Target, peptidyl-prolyl cis-trans isomerase from Pseudomonadota: MKLKLSLAAAMFAVASLSACGGGGNDTPTPSVYSPAALSKTDISVGTGAEAVAAKTVKVHYTGWLYNTNMANFKGTQFDSSAGKAPFTFTIGTNQVIPGFEQGVLGMRVGGKRTVVIPSSLGYGANGNSVVPPNSGLVFEMELVEVL

Starting minibinder: QRSREYSEEELEFARLFIRLIRNNRYYRRWLRREIRRARNRRDFRRIFEGYLRYVPLSEQEELRRRWENVEGMPPEELRRFLLEAIREAEREAQ

Folding the sequences together gives this model.
């Protein structure tokens, strides 16, 4: 199979990928689309091993765009592990957005948690393929395993 | 430089990569800049990992698996391959 190609122009971006996880003095202003700060609410507390820095964890999750017009702030669902293997990552190695990592810290295996993430700890001003720019996020997480 | 014929495995990476960046001009611009500056295989891996962090969680494992199909290319060939994929993504976004 052959691939035939041509070039197109690029545009400037303000935020870099590395800047999306930065903690600065710039606390996000609350909006319909993004909360000001990260919050965690345990749906149930697990009885197993605790998710702490440097541990590899397996997590089931569903993610929605944050939207204050919805009763539980869950707008459009953008990502989920439902029907798939749990997502695996090592805490503290920058493998995921900072808010997801911060959200899982302190969970115990068997626990379920809702985490509300400001855009500055999410996908930031750039968004991604399924998350618009400057979106807050709501995740429900279940900690399946700590390795 | 003239493009070469790519294997189906290499094209599997390109198809997923294009889909993930097609609707995000900021990632396309950042990736193009970084890829042009890359000097060696280590630089390309760093660029890929930096991007992967912001890929939807459900796509990260597959994109990483497919990256294995292309990461072994000689650096100049990998540069051409990735830049051509970005160009295709931009065409699809129009």
């Amino acid at each position: 199979m052959k691939l035939k190609l041509s070039l197109a122009a690029a545009m400037f971006a303000v935020a870099s990928l590395s800047a999306c996880g930065g903690g600065g003095n710039d606390t996000p202003t609350p909006s319909v689309y993004s909360p000001a700060a990260l919050s965690k609410t345990d749906i149930s507390v697990g009885t197993g091993a605790e998710a702490v820095a440097a541990k590899t964890v397996k997590v089931h999750y569903t993610g929605w765009l944050y939207n204050t017009n919805m009763a539980n702030f869950k707008g459009t669902q953008f990502d989920s592990s439902a029907g798939k293997a749990p997502f695996t990552f090592t805490i503290g190695t920058n493998q995921v957005i900072p808010g997801f990592e911060q959200g899982v810290l302190g969970m115990r295996v068997g626990g379920k948690r809702t985490v509300v993430i400001p855009s500055s700890l999410g996908y930031g001003a750039n968004g991604n393929s399924v998350v618009p720019p400057n979106s807050g996020l709501v995740f429900e997480m279940e900690l399946v395993e700590v390795l | 430089q003239r493009s070469r014929e790519y294997s189906e495995e290499e094209l599997e990476f390109a198809r997923l990569f294009i889909r993930l960046i097609r609707n995000n001009r900021y990632y396309r611009r950042w990736l193009r800049r970084e890829i042009r500056r890359a000097r060696n295989r280590r630089d390309f891996r760093r660029i890929f990992e930096g991007y992967l962090r912001y890929v939807p969680l459900s796509e990260q494992e597959e994109l990483r698996r497919r990256w294995e199909n292309v990461e072994g290319m000689p650096p100049e060939e990998l540069r051409r391959f990735l830049l051509e994929a970005i160009r295709e993504a931009e065409r699809e976004a129009q």

Every structure and outcome described here is a computed prediction, and none rests on a binding measurement.

## Candidate 1: Y54F/L57D

Y54F/L57D is predicted to impair binding severely relative to the starting design, the initial reference. There, binder Y54 in helix 3 lies against target I97 and Y123, and its backbone hydrogen-bonds to N128. Binder L57 in helix 4 sits among target Y61, F87, V96 and F100, with a backbone hydrogen bond to D79. The candidate cannot be placed reliably on the target. A charge in that hydrophobic pocket is probably more costly than losing the tyrosine hydroxyl, but the swaps are not tested apart.

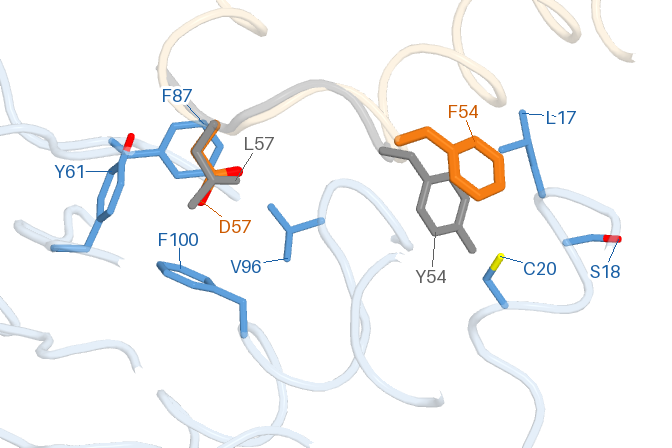
Y54F/L57D laid onto the reference pose near target Y61, F87, V96 and F100, with old side chains gray, new ones orange and target residues blue. Dashes in these pictures mark polar contacts in a single prediction; only those that persist from model to model count as bonds in the text.

## Candidate 2: E5P/R91K

With E5P/R91K, predicted binding is essentially unchanged. Binder E5, in a loop, only grazes target K2, and proline there makes no lasting contact. Position 91 in helix 5 stays off the target as either arginine or lysine. The pose moves, but neither site appears to contribute much, and the reference is retained.

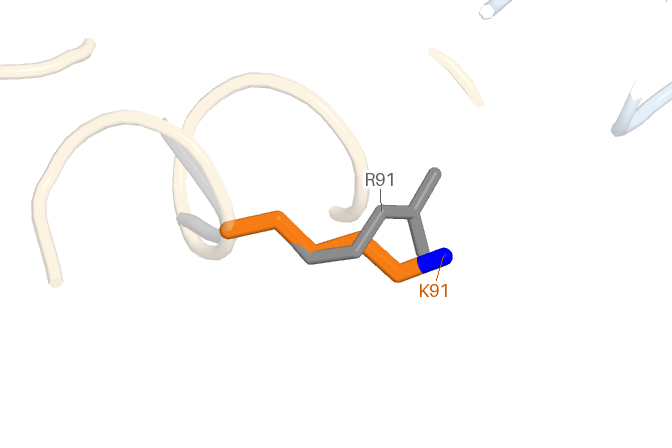
R91K with the old binder laid onto the new pose and no target residue near enough to draw.

## Candidate 3: S58H

S58H is predicted to destabilize the complex. Binder S58, in helix 4, hydrogen-bonds to target Y61 and D79 through its backbone and to D79 through its side chain. Histidine keeps the Y61 bond and a side-chain bond to D79, and also rests against D79, but the backbone bond to D79 disappears as the pose shifts. The larger ring may keep the main chain from approaching as closely as serine allows. The swap is not kept.

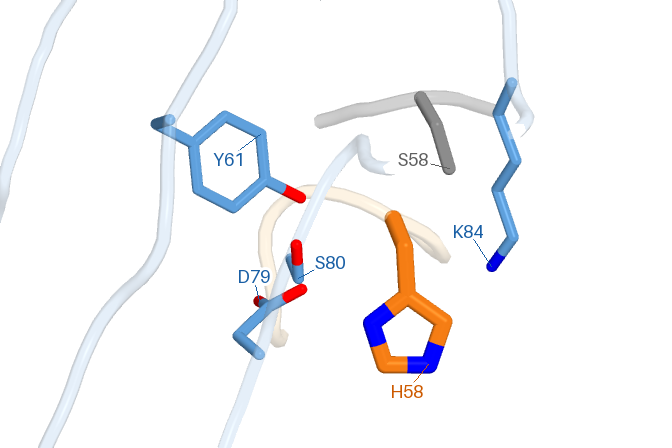
S58H beside target Y61, D79, S80 and K84.

## Candidate 4: Y51L/E84H

Predicted affinity is lower for Y51L/E84H, so the reference stands. Neither binder position, 51 in helix 3 or 84 in helix 5, holds a steady contact with the target before or after. The pose nevertheless shifts, and binder R53 loses its hydrogen bond to the target V96 backbone while binder Y54 leaves target I97. One or both swaps may alter how the binder presents helix 3.

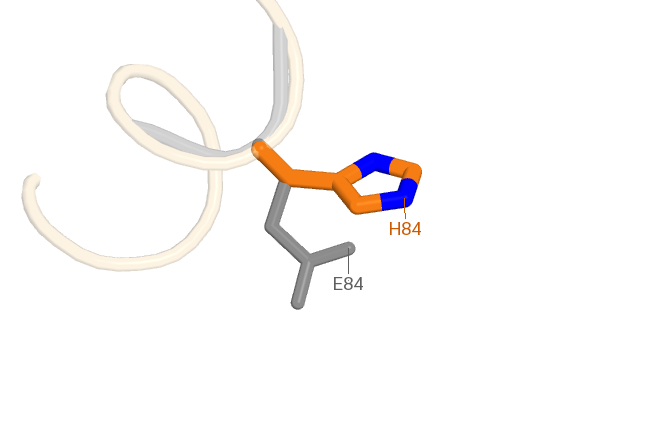
E84H with the old binder laid onto the new pose and no target residue within drawing range.

## Candidate 5: R25F/E88G

The R25F/E88G candidate is predicted to bind far worse, and no dependable complex emerges. Binder R25 in helix 2 and E88 in helix 5 have no persistent target contacts in the reference, so lost contacts do not explain the result. Glycine tends to weaken helices, and position 25 lies between binder N24 and Y26, which both engage target N126, so either swap could act indirectly. Both are dropped.

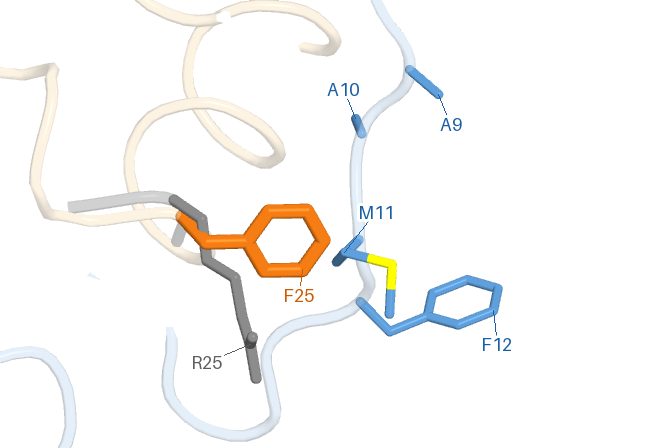
R25F laid onto the reference pose near target A9, A10, M11 and F12.

## Candidate 6: P56Y

P56Y sharply reduces predicted binding and is discarded. Binder P56 occupies the loop between helices 3 and 4, where it nestles against target N128 and V130. With tyrosine, the binding mode becomes uncertain. Proline is compact and restricts the backbone, so it plausibly both fits this spot and orients the neighboring L57 and S58. A large aromatic ring may crowd the target while giving up that restraint.

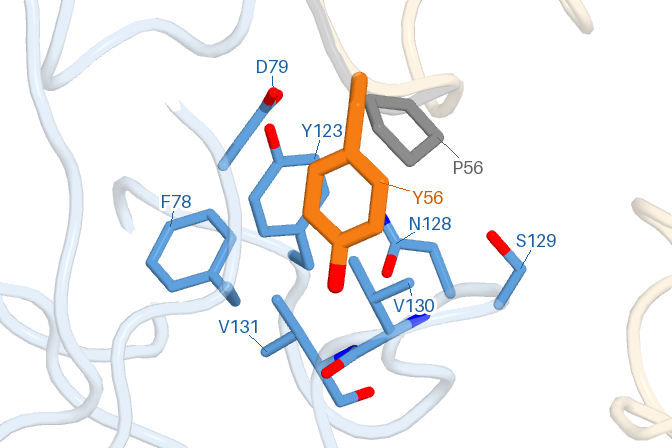
P56Y laid onto the reference pose among target D79, Y123, N128, S129 and V130.

## Candidate 7: R53Y/S58D

R53Y/S58D is predicted to destabilize the complex greatly, leaving the reference in place. Binder R53 in helix 3 runs along target N94, Q95 and V96 and hydrogen-bonds to the V96 backbone. Tyrosine lacks arginine's flexibility and its charged, hydrogen-donating tip. At binder position 58, aspartate replaces a hydrogen-bond partner of target D79 with a like charge. The candidate has no credible pose, and either swap could be responsible.

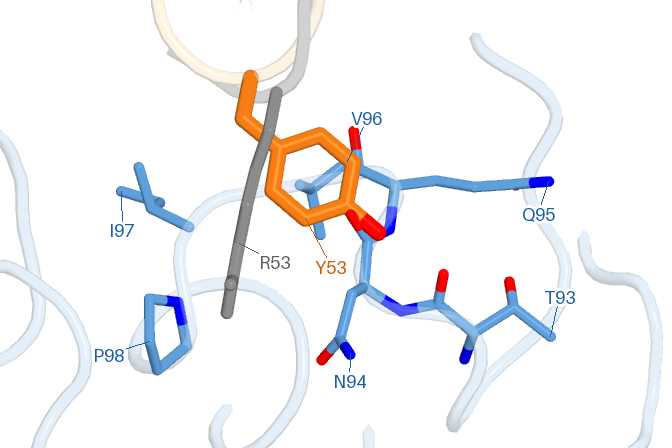
R53Y laid onto the reference pose beside target N94, Q95, V96 and P98.

## Candidate 8: R32L/I35V

For R32L/I35V, predicted binding is improved, and this candidate becomes the reference. Both binder positions lie in helix 2 and have no steady target contact with either the old or the new side chains. The pose shifts, and in the new reference binder R53 also reaches target P98. Altered packing within the binder may be involved, but the contacts establish neither the cause nor which swap matters.

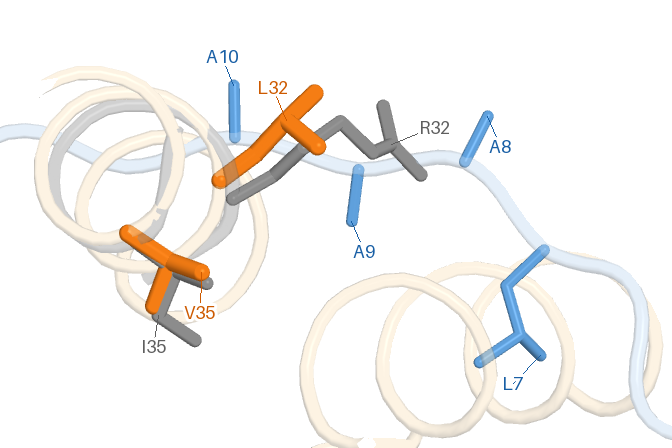
R32L/I35V with target L7, A8, A9 and A10.

## Candidate 9: R53Q

Predicted affinity is much lower with R53Q alone. Binder R53 spans target N94, Q95, V96 and P98 while bonding to the V96 backbone, whereas the glutamine variant finds no reliable position on the target. Glutamine can donate hydrogen bonds, but it is shorter and uncharged. This single swap suggests that polarity is not enough and that arginine's reach or charge is needed. R53 is retained.

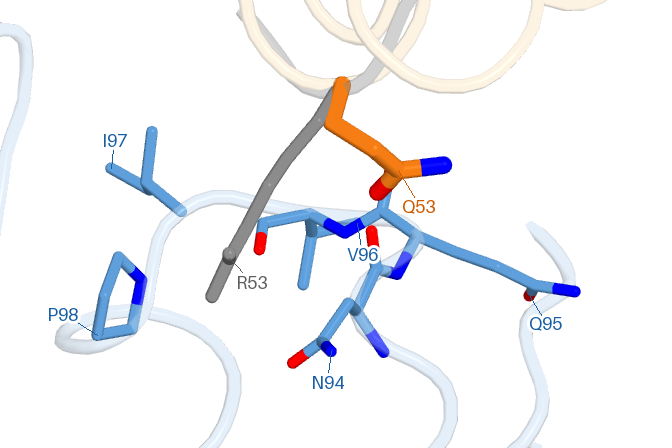
R53Q laid onto the reference pose next to target N94, Q95, V96, I97 and P98.

## Candidate 10: I86L

I86L is predicted to impair binding and is not carried forward. Binder position 86, in helix 5, has no sustained contact with the target as either residue, yet the pose changes. Isoleucine and leucine are similar in size but branch differently, which could affect how the helices fit together. The interface contacts themselves offer no explanation.

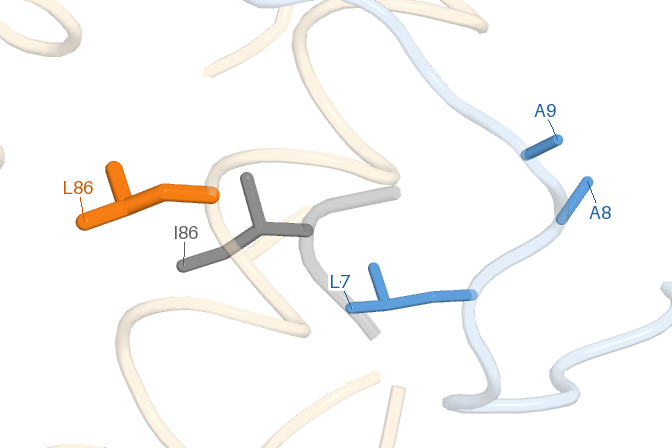
I86L with target L7, A8 and A9.

## Candidate 11: Y26M/R29W

With Y26M/R29W, predicted binding is strongly reduced, and the reference is unchanged. Both swaps fall in binder helix 2, where Y26 leans on target N126 and R29 has no stable target partner. The candidate yields no trustworthy pose. Methionine removes a flat ring that may suit the asparagine amide, while tryptophan adds hydrophobic bulk about one helical turn away. Their effects cannot be separated.

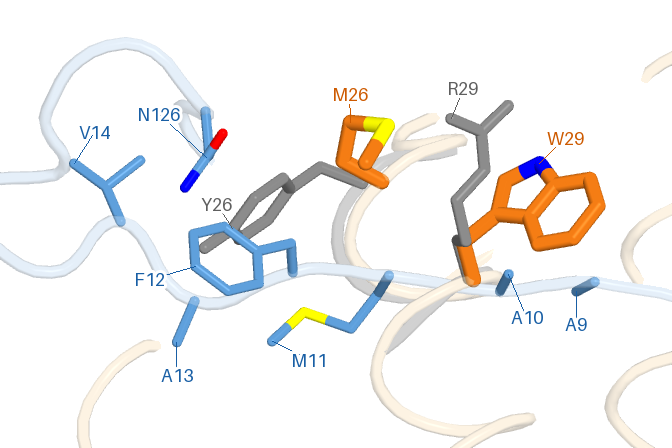
Y26M/R29W laid onto the reference pose with target N126 and residues A9 to V14.

## Candidate 12: Y54T/R87Q

Y54T/R87Q is predicted to bind much worse than the reference and is set aside. Binder Y54 covers target I97 and Y123 and bonds to N128 through its backbone, while binder R87 in helix 5 makes no regular target contact. No convincing complex forms after the swaps. Threonine is probably too short to cover the same surface, and its branching is less suited to a helix. Y54T is thus the likelier cause, although here, as with Y54F, a second swap is present.

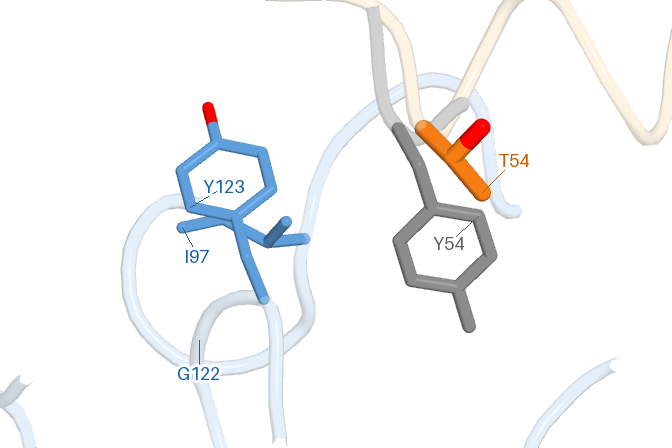
Y54T laid onto the reference pose by target I97, G122 and Y123.

## Candidate 13: R53E/E84A

A large drop in predicted affinity follows R53E/E84A, and neither swap is kept. Binder E84 merely brushes target L7, whereas binder R53 lies along target N94 to V96 and P98. The candidate's placement is again uncertain. Glutamate shortens the side chain, reverses its charge and cannot normally donate a hydrogen bond to the V96 backbone. Since R53Q alone has a similar outcome, losing arginine is probably sufficient, though E84A may contribute.

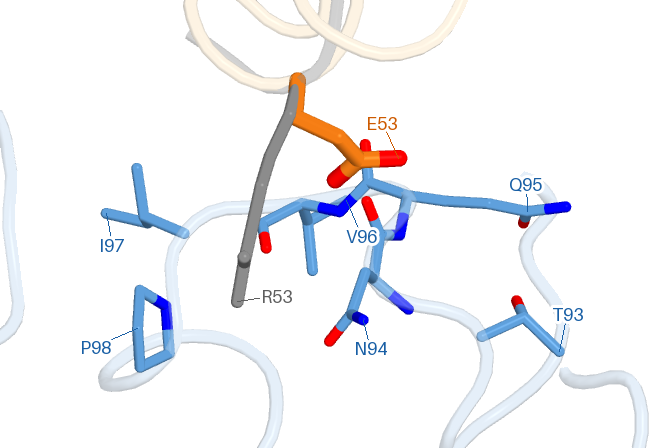
R53E laid onto the reference pose alongside target N94, Q95, V96 and P98.

## Candidate 14: E49L

E49L is predicted to stabilize the complex and joins R32L/I35V in the reference. Neither glutamate nor leucine at this binder position in helix 3 contacts the target steadily. The pose shifts, and binder N24 loses a hydrogen bond to the target G127 backbone, so the contacts do not account for the gain. Leucine favors helices and might steady the segment bearing R53 and Y54, about one turn further on.

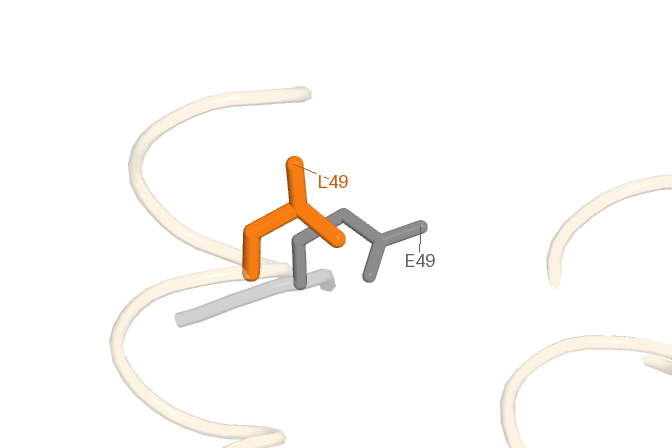
E49L, with no target residue close enough to be shown.

## Candidate 15: L31F/E90R

Predicted affinity is higher with L31F/E90R, and both swaps are carried forward. Binder positions 31 in helix 2 and 90 in helix 5 lack steady target contacts before and after. Phenylalanine might fill space within the binder, and arginine changes its charge distribution. The contacts point to no cause, and neither swap can be credited alone.

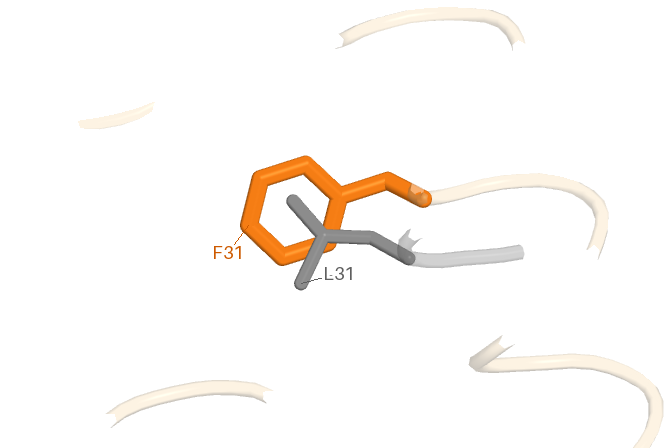
L31F, with no target residue in drawing range.

## Resulting design and target preferences

The best design overall is candidate 15: QRSREYSEEELEFARLFIRLIRNNRYYRRWFLREVRRARNRRDFRRIFLGYLRYVPLSEQEELRRRWENVEGMPPEELRRFLLEAIREARREAQ

It differs from the start by L31F/R32L/I35V/E49L/E90R and is predicted to bind far better, with a confidently modelled interface.

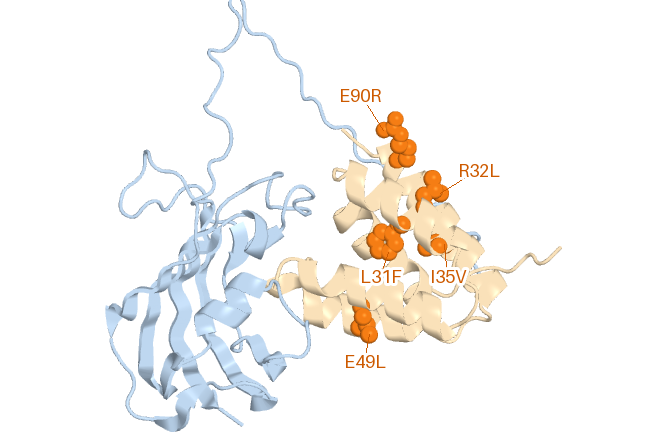
The whole final complex, with the target pale blue, the binder pale orange and side chains that differ from the start as orange spheres.

The predictions favor keeping binder positions 53 to 60 as the center of the interface. They favor a long, positive arginine at 53 along target N94 to V96 and P98, tyrosine at 54 against I97 and Y123, and a compact proline at 56 against N128 and V130. A hydrophobic leucine at 57 suits the pocket of target Y61, F87, V96 and F100, and a small, neutral serine at 58 suits the hydrogen bonds to Y61 and D79. The evidence is most direct for 53, 56 and 58, which are each swapped alone. Around this center, binder Q60 touches target F87, binder N24 bonds to the backbone of target N126, binder Y26 and Y27 rest on that same residue, and binder L11 meets target L5.

The predictions disfavor replacing R53 or Y54, adding bulk at 56 or 58 and, less certainly, placing acidic residues at 57 or 58 or removing the ring at 26. Every predicted gain comes from helical positions without steady target contacts, although other swaps of that kind reduce predicted binding. What they favor, then, is preserving the contacting side chains and testing changes to the supporting helices case by case.